Interviewer: How does a small protein grip exposed strand edges, which need hydrogen bonds, while also suiting the greasy and charged side chains around them? That is the problem this site on the HTH-type transcriptional regulator PrtR poses for a 68-residue minibinder.

The target: MKLETFADRLNFAMNEGGYTQASLGQAIGMSQPSVWKLTTGKTQNTRKMYQIAKVLGVRPEWLEEGSGPMREGPATEQSPNASTFKFSHLKVKEWESLDEKERDEYVEVPLLNISLSAGNGGYVIDESSEFGLTFRHYYLKKVGVPIAAARVVRVTGNSMEPTLHDGDVVGVNTQDTVIRDGKTYAIRQGELLRVKILIATPQTVIIRSINREEYPDETMTKEEFSDGVEVIGRVFWSSHTW

The starting binder: MKKQRYLIEDEDGDKYVATIFEFDDYVEGYLYDAAEDTGYNLELPGKNLEELKKAYKKFMEKIEEVVQ

A model of the two together, with the target as the first chain:
């Protein structure tokens, strides 16, 4: 039997049901990237395990753990409405073809970079709408982030794993720069733009990585911190690497 | 560098914003799920210009196939 992993069972069930990664994703409301991660074994868990099993006509316990038979007994169980879970047709519009009302539902949030100042050889924070990402206007209001203060920052390295991975993008509220213990901030230290947890005590600031086993806490006096670190803002959102 | 954005609506009315950045020697893709307000960095195959353009073209052909 070659169905030893979740990915093996998923691929087998998809093949029997005639589903592609795209058509399964459409049927269960999961992006094709997320389905691909499941089918290749890069991710072994999903909140949609029951929906996947339902669409594929298999038992969730079998799909998830390999426990018991692949399917229930004779077809006494009605598959969910197949037309509801079939590959859906996508309506695709180029951004430039949207009318003003459609575009006003979204805002472009600039990307922050570090660049070398032409005049002094120092490093400055630079912003680019060209490399910015799109968010719902309503979402920023919902989380209390002023549009003018919203920025995105790219995560590099593995210091914030498992929560943030290299290549992830975080949304940052640049008006929220007062350290609240245990919250995550984008900060600048010289030529480095970093995403870290900050903890302020009466005498010190601790810069903490989630990956504490590889990246121990960095403790500074408040004077050292204020002299060497700029708090750019609090993280309110993050992407996931697909 | 070229930047292209697409508003994508599925049959259930859920909306996505796809952003494609085409650089000289690689392509980045980003998908914003407006129903969940979550974002995904798309892992695109290939690291040379020809493979990056091939991956981008294939992604767009998939979207266009569904629109039909």
């Amino acid at each position: 039997m070659k169905l030893e992993t979740f990915a093996d069972r998923l691929n087998f069930a998809m093949n029997e049901g005639g589903y592609t990664q795209a058509s399964l994703g459409q049927a269960i409301g999961m992006s094709q990237p997320s389905v691909w991660k499941l089918t290749t074994g890069k991710t072994q868990n999903t909140r949609k395990m029951y929906q996947i099993a339902k669409v594929l006509g298999v038992r969730p316990e079998w799909l998830e753990e390999g426990s018991g038979p692949m399917r229930e007994g004779p077809a006494t169980e009605q598959s969910p409405n197949a037309s509801t879970f079939k590959f859906s047709h996508l309506k695709v519009k180029e951004w430039e073809s949207l009318d003003e009302k459609e575009r006003d539902e979204y805002v472009e949030v600039p990307l922050l970079n570090i660049s070398l100042s032409a005049g002094n050889g120092g490093y400055v924070i630079d912003e680019s709408s060209e490399f910015g990402l799109t968010f719902r206007h309503y979402y920023l209001k919902k989380v209390g982030v002023p549009i003018a203060a919203a920025r995105v920052v790219r995560v590099t390295g593995n210091s914030m794993e498992p929560t943030l991975h290299d290549g992830d993008v975080v949304g940052v509220n640049t008006q929220d720069t007062v350290i609240r213990d245990g919250k995550t901030y984008a900060i600048r230290q010289g030529e480095l733009l970093r995403v870290k947890i900050l903890i302020a005590t009466p005498q010190t600031v601790i810069i903490r990585s989630i990956n504490r086993e590889e990246y121990p806490d960095e403790t500074m006096t408040k004077e050292e911190f204020s002299d060497g670190v700029e708090v750019i803002g609090r993280v309110f959102w993050s992407s996931h690497t697909w | 560098m070229k930047k292209q954005r697409y508003l994508i609506e599925d049959e259930d009315g859920d909306k996505y914003v796809a952003t494609i950045f085409e650089f000289d020697d690689y392509v980045e893709g980003y998908l914003y799920d407006a129903a969940e307000d979550t974002g995904y960095n798309l892992e695109l195959p290939g690291k040379n210009l020809e493979e990056l353009k091939k991956a981008y073209k294939k992604f767009m052909e998939k979207i266009e196939e569904v629109v039909q």

Designer: The binder pairs its first and fourth strands with target backbone and lays side chains across the neighbouring surface. Every structure and outcome here is computed, not measured.

Interviewer: What's the likely effect of E to V at position 11 with I to G at position 63?

Designer: Likely no real change, so the start remains the working design. Loop position 11 only grazes target H89 either way. Helix position 63 loses its contact with target V92 and the binder shifts, at no apparent net cost.

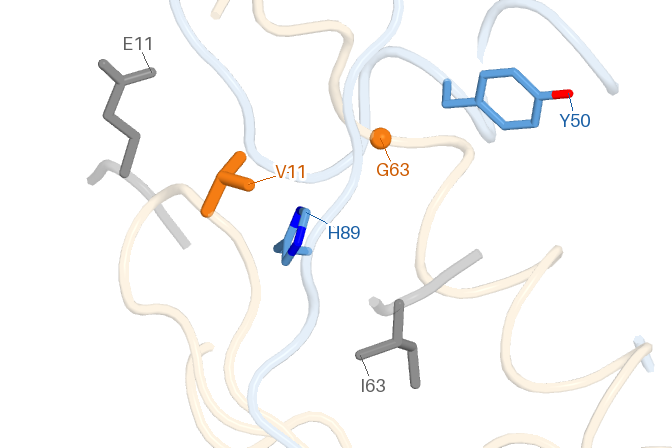
E to V at position 11 and I to G at position 63 with target Y50 and H89, showing old side chains gray, new ones orange and target residues blue. Here and below, any dashes link polar atoms that lie close in one sampled model; some don't hold up in repeat predictions, and the text doesn't count them.

Interviewer: Would D to N at position 14 with Y to F at position 56 make the binder better?

Designer: Probably, yes, and both mutations are kept. Neither position had a steady contact; now, in a shifted pose, N14 meets target R47 and helix residue F56 meets target L90. Binder Y16 and D33 also gain polar bonds to that arginine. Either mutation could be responsible.

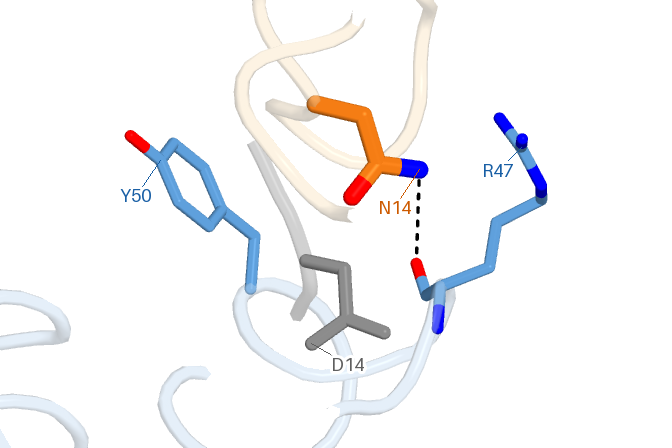
D to N at position 14, with target R47 and Y50.

Interviewer: If K to R at position 3 and V to T at position 67 were the only differences, would binding remain the same?

Designer: Yes, it is predicted to, and neither is kept. Arginine preserves the first strand's salt bridge to target E108 and adds hydrogen bonds to nearby backbone. Position 67, previously free, merely brushes target Q51.

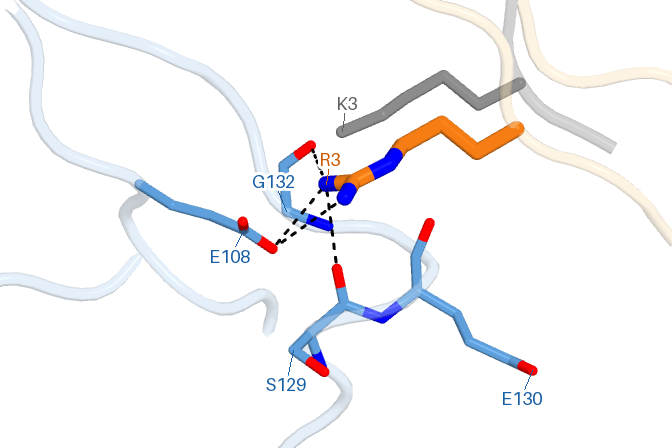
K to R at position 3, with target E108, S129, E130 and G132.

Interviewer: With G to F at position 29, does the binder become less sticky?

Designer: No, it is predicted to become far stickier, and the mutation stays. Neither residue at this third-strand position steadily touches the target. The pose shifts, however, and binder Q4 and Y6 gain hydrogen bonds to the backbone of target P80 and A82. The ring may act indirectly by filling out the binder's core.

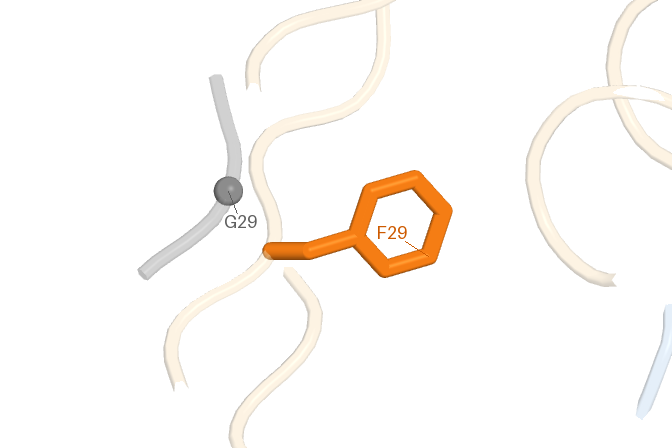
G to F at position 29, with no target residue near enough to draw.

Interviewer: Would one anticipate weaker predicted binding from I to L at position 8, F to Y at position 21 and E to F at position 28?

Designer: No, better binding is predicted; all three join the working design and share the credit. In the binder's sheet, L8 keeps target V92 and trades target F85 for F87. Binder Y21 still touches target F131 and adds a hydrogen bond to the backbone of G132. Position 28 gives up a salt bridge with target R154 to put another ring against that phenylalanine.

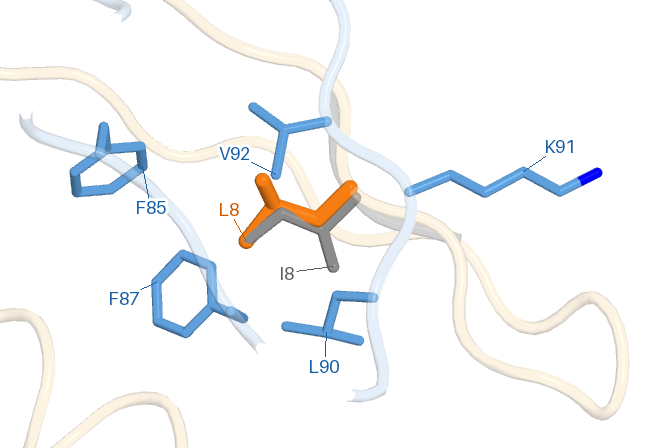
I to L at position 8, with target F85, F87 and V92.

Interviewer: Does binding rise after Y to I at position 6, E to K at position 22 and Y to Q at position 26?

Designer: No, predicted binding falls sharply. Binder Y6 touches target A82, F85, V92 and E94, whereas isoleucine reaches only V92. Positions 22 and 26 had little or no contact, so the missing ring is the likeliest cause, though this trial doesn't isolate it.

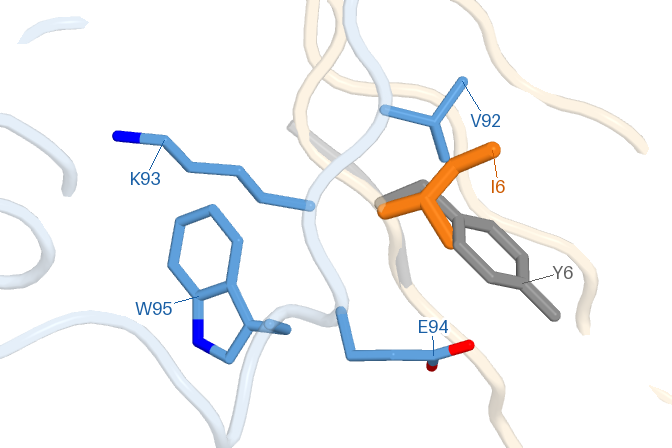
Y to I at position 6, with target V92 and E94.

Interviewer: What's the likely effect of L to M at position 52, E to M at position 64 and V to A at position 67?

Designer: A loss in binding is predicted. Along the helix, position 52 lets go of target P80, position 67 loses target L90, and position 64 moves from target F87 to L90. Together they seem to loosen the hold on this stretch.

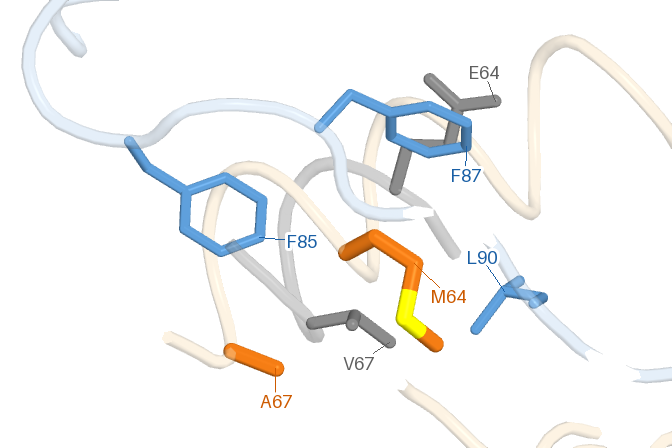
E to M at position 64 and V to A at position 67, with target F85, F87 and L90.

Interviewer: Would F to L at position 23 make the binder better?

Designer: Probably not; it looks unchanged and isn't kept. This loop position loses target F131, perhaps harmlessly because binder Y21 and F28 still cover that ring.

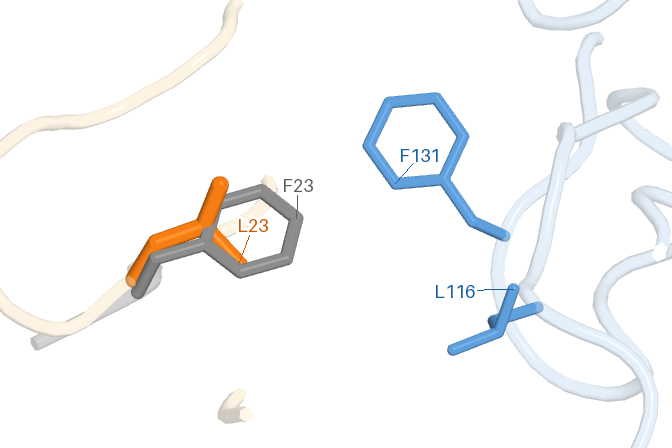
F to L at position 23, with target L116 and F131.

Interviewer: If E to I at position 64 were the only difference, would binding remain the same?

Designer: No, it is expected to decrease. The side chain moves from target F87 to L90, while binder Q4, Y6 and A18 lose contacts with target P80, A82 and F85. A greasier residue here may favor a poorer arrangement of that segment.

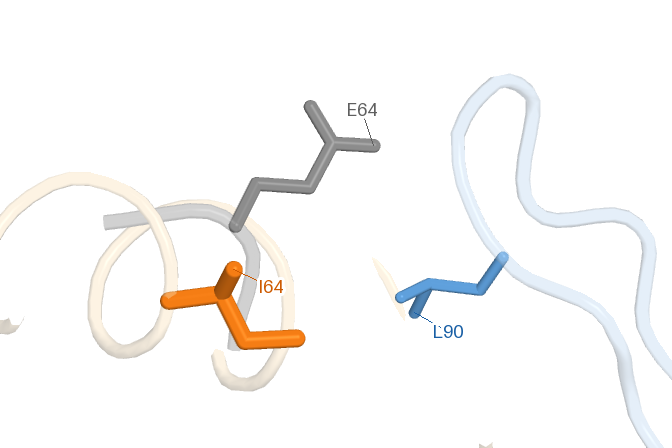
E to I at position 64, with target L90.

Interviewer: With Y to M at position 6, Y to F at position 32 and K to Y at position 62, does the binder become less sticky?

Designer: Yes, far less sticky in the prediction. Binder M6 retains only target V92, and position 32, without its hydroxyl, loses a hydrogen bond to the backbone of target R136. Position 62 touches target W242 either way. Both losses could contribute.

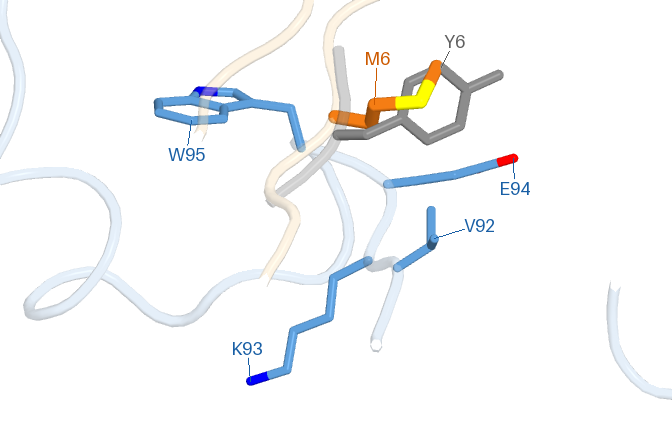
Y to M at position 6, with target V92 and E94.

Interviewer: Would Y to F at position 6 with F to L at position 56 be expected to weaken binding?

Designer: No, comparable binding is expected, and the working design stands. Binder F6 keeps target V92 and E94 but loses A82 and F85, and position 56 releases target P80. Set beside isoleucine and methionine, this suggests that the ring at position 6 matters more than its hydroxyl.

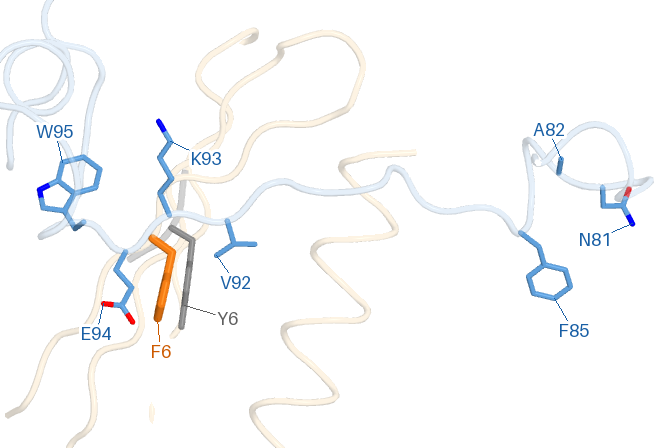
Y to F at position 6, with target A82, F85, V92 and E94.

Interviewer: Does binding rise after V to F at position 17 and Y to F at position 30?

Designer: No, computed binding falls. Binder F17 touches the same target W95, Y106 and T134 as valine, but positions 30 and 5 both lose hydrogen bonds to that threonine. The missing hydroxyl or the added bulk could be to blame.

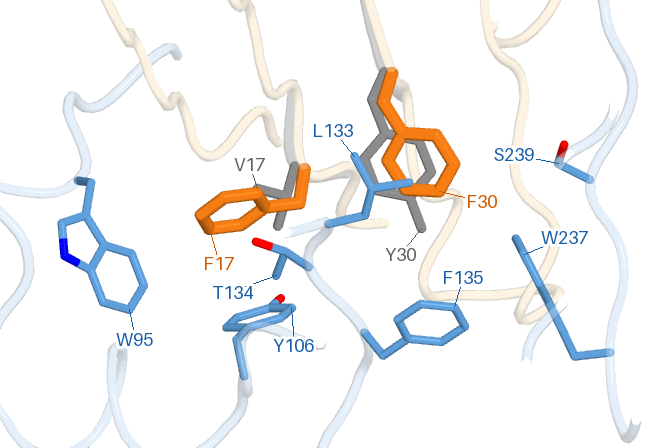
V to F at position 17 and Y to F at position 30, with target W95, Y106, T134 and W237.

Interviewer: What's the likely effect of D to A at position 10, N to G at position 41 and E to F at position 64?

Designer: A large loss in binding is expected. Glycine keeps the fourth strand's backbone pairing but cannot replace asparagine's hydrogen bonds to target G167, S239 and T241. Position 10 stays marginal, while binder F64 spreads over target F85, F87 and L90 in a shifted pose, so the damage may have several sources.

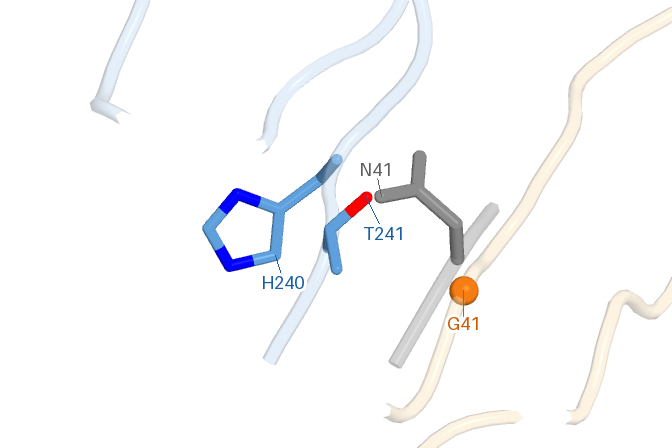
N to G at position 41, with target H240 and T241.

Interviewer: Would E to Y at position 9, V to N at position 17 and E to I at position 64 make the binder better?

Designer: Probably not; it looks worse. Binder Y9 keeps its backbone pairing and adds packing against target K91 and K93. But the now polar position 17 loses target W95, and the isoleucine, already unfavorable alone, loses target F87.

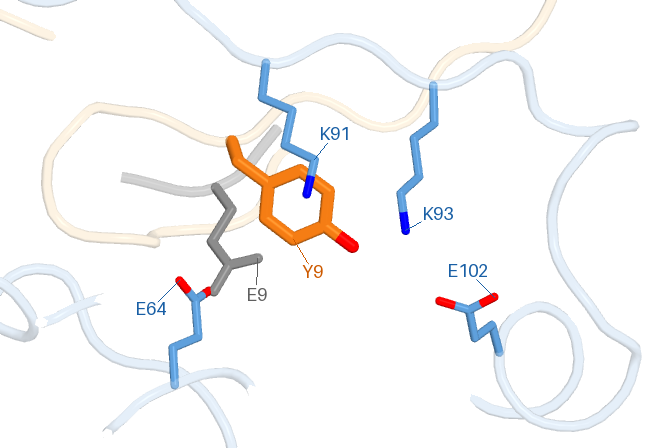
E to Y at position 9, with target K91 and K93.

Interviewer: If L to F at position 7 and D to K at position 37 were the only differences, would binding remain the same?

Designer: No, it is predicted to decrease. Binder F7 adds target W95 to its contacts, but position 37 exchanges a salt bridge with target R136 for a positive charge near target K142, a plausible source of repulsion.

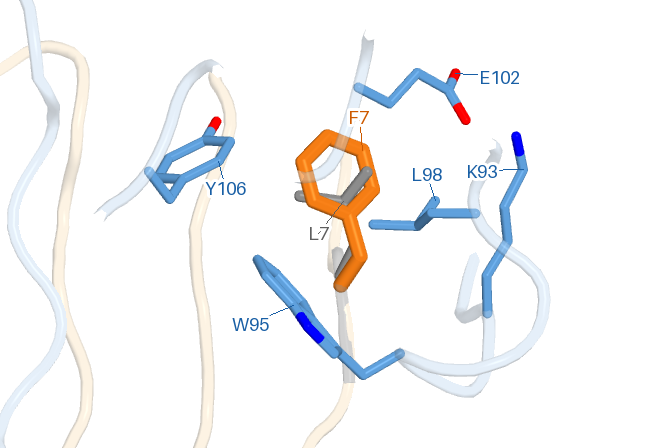
L to F at position 7, with target W95, L98 and Y106.

Interviewer: With K to L at position 3, D to S at position 37 and L to F at position 49, does the binder become less sticky?

Designer: Yes, less sticky as modelled. Salt bridges to target E108 and R136 disappear, while helix position 49 moves from target E77 to Q78 and P80. The lost charge pairs probably matter.

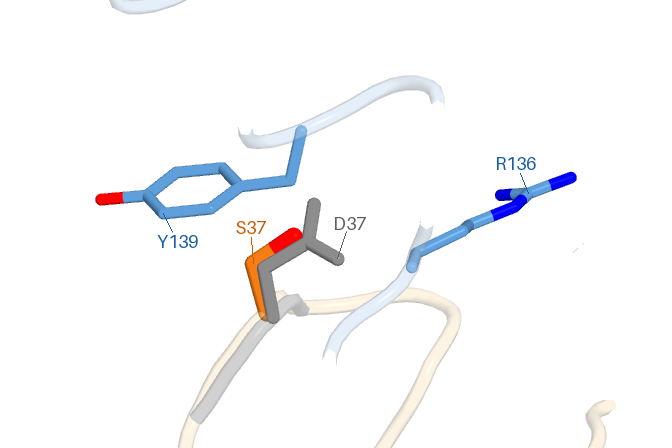
D to S at position 37, with target R136 and Y139.

Interviewer: Which design comes out best?

Designer: The one from the fifth trial, carrying L8, N14, Y21, F28, F29 and F56. It has a confidently modelled interface and is predicted to bind far better than the start.

Its sequence: MKKQRYLLEDEDGNKYVATIYEFDDYVFFYLYDAAEDTGYNLELPGKNLEELKKAFKKFMEKIEEVVQ

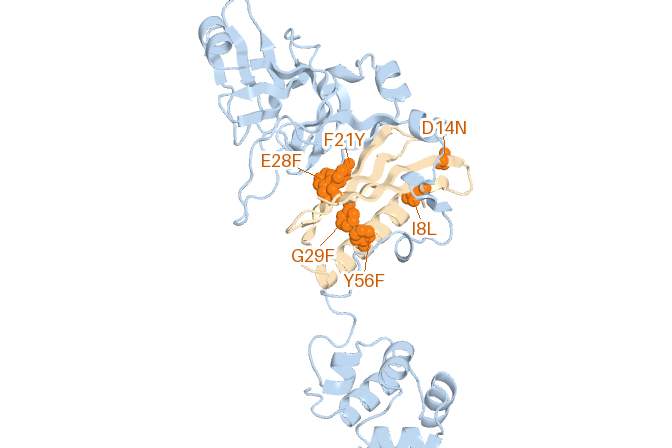
The final complex, with the target pale blue, the binder pale orange and the mutated side chains as orange spheres.

Interviewer: What does this target want from a binder?

Designer: The predictions favor backbone pairing along two strands: binder positions 5, 7 and 9 with target W95, K93 and K91, and positions 39 and 41 with target H240 and W242. They favor a ring at binder position 6, rings at 21 and 28 around target F131, and phenylalanine at 29, the only gain traced to a single mutation.

Combined trials also suggest keeping the binder's positive charge at 3, negative charge at 37, compact valine at 17 and hydrogen-bonding Y30, Y32 and N41. Avoid stripping those polar groups or making position 64 hydrophobic, since every such replacement of its glutamate comes with weaker predicted binding.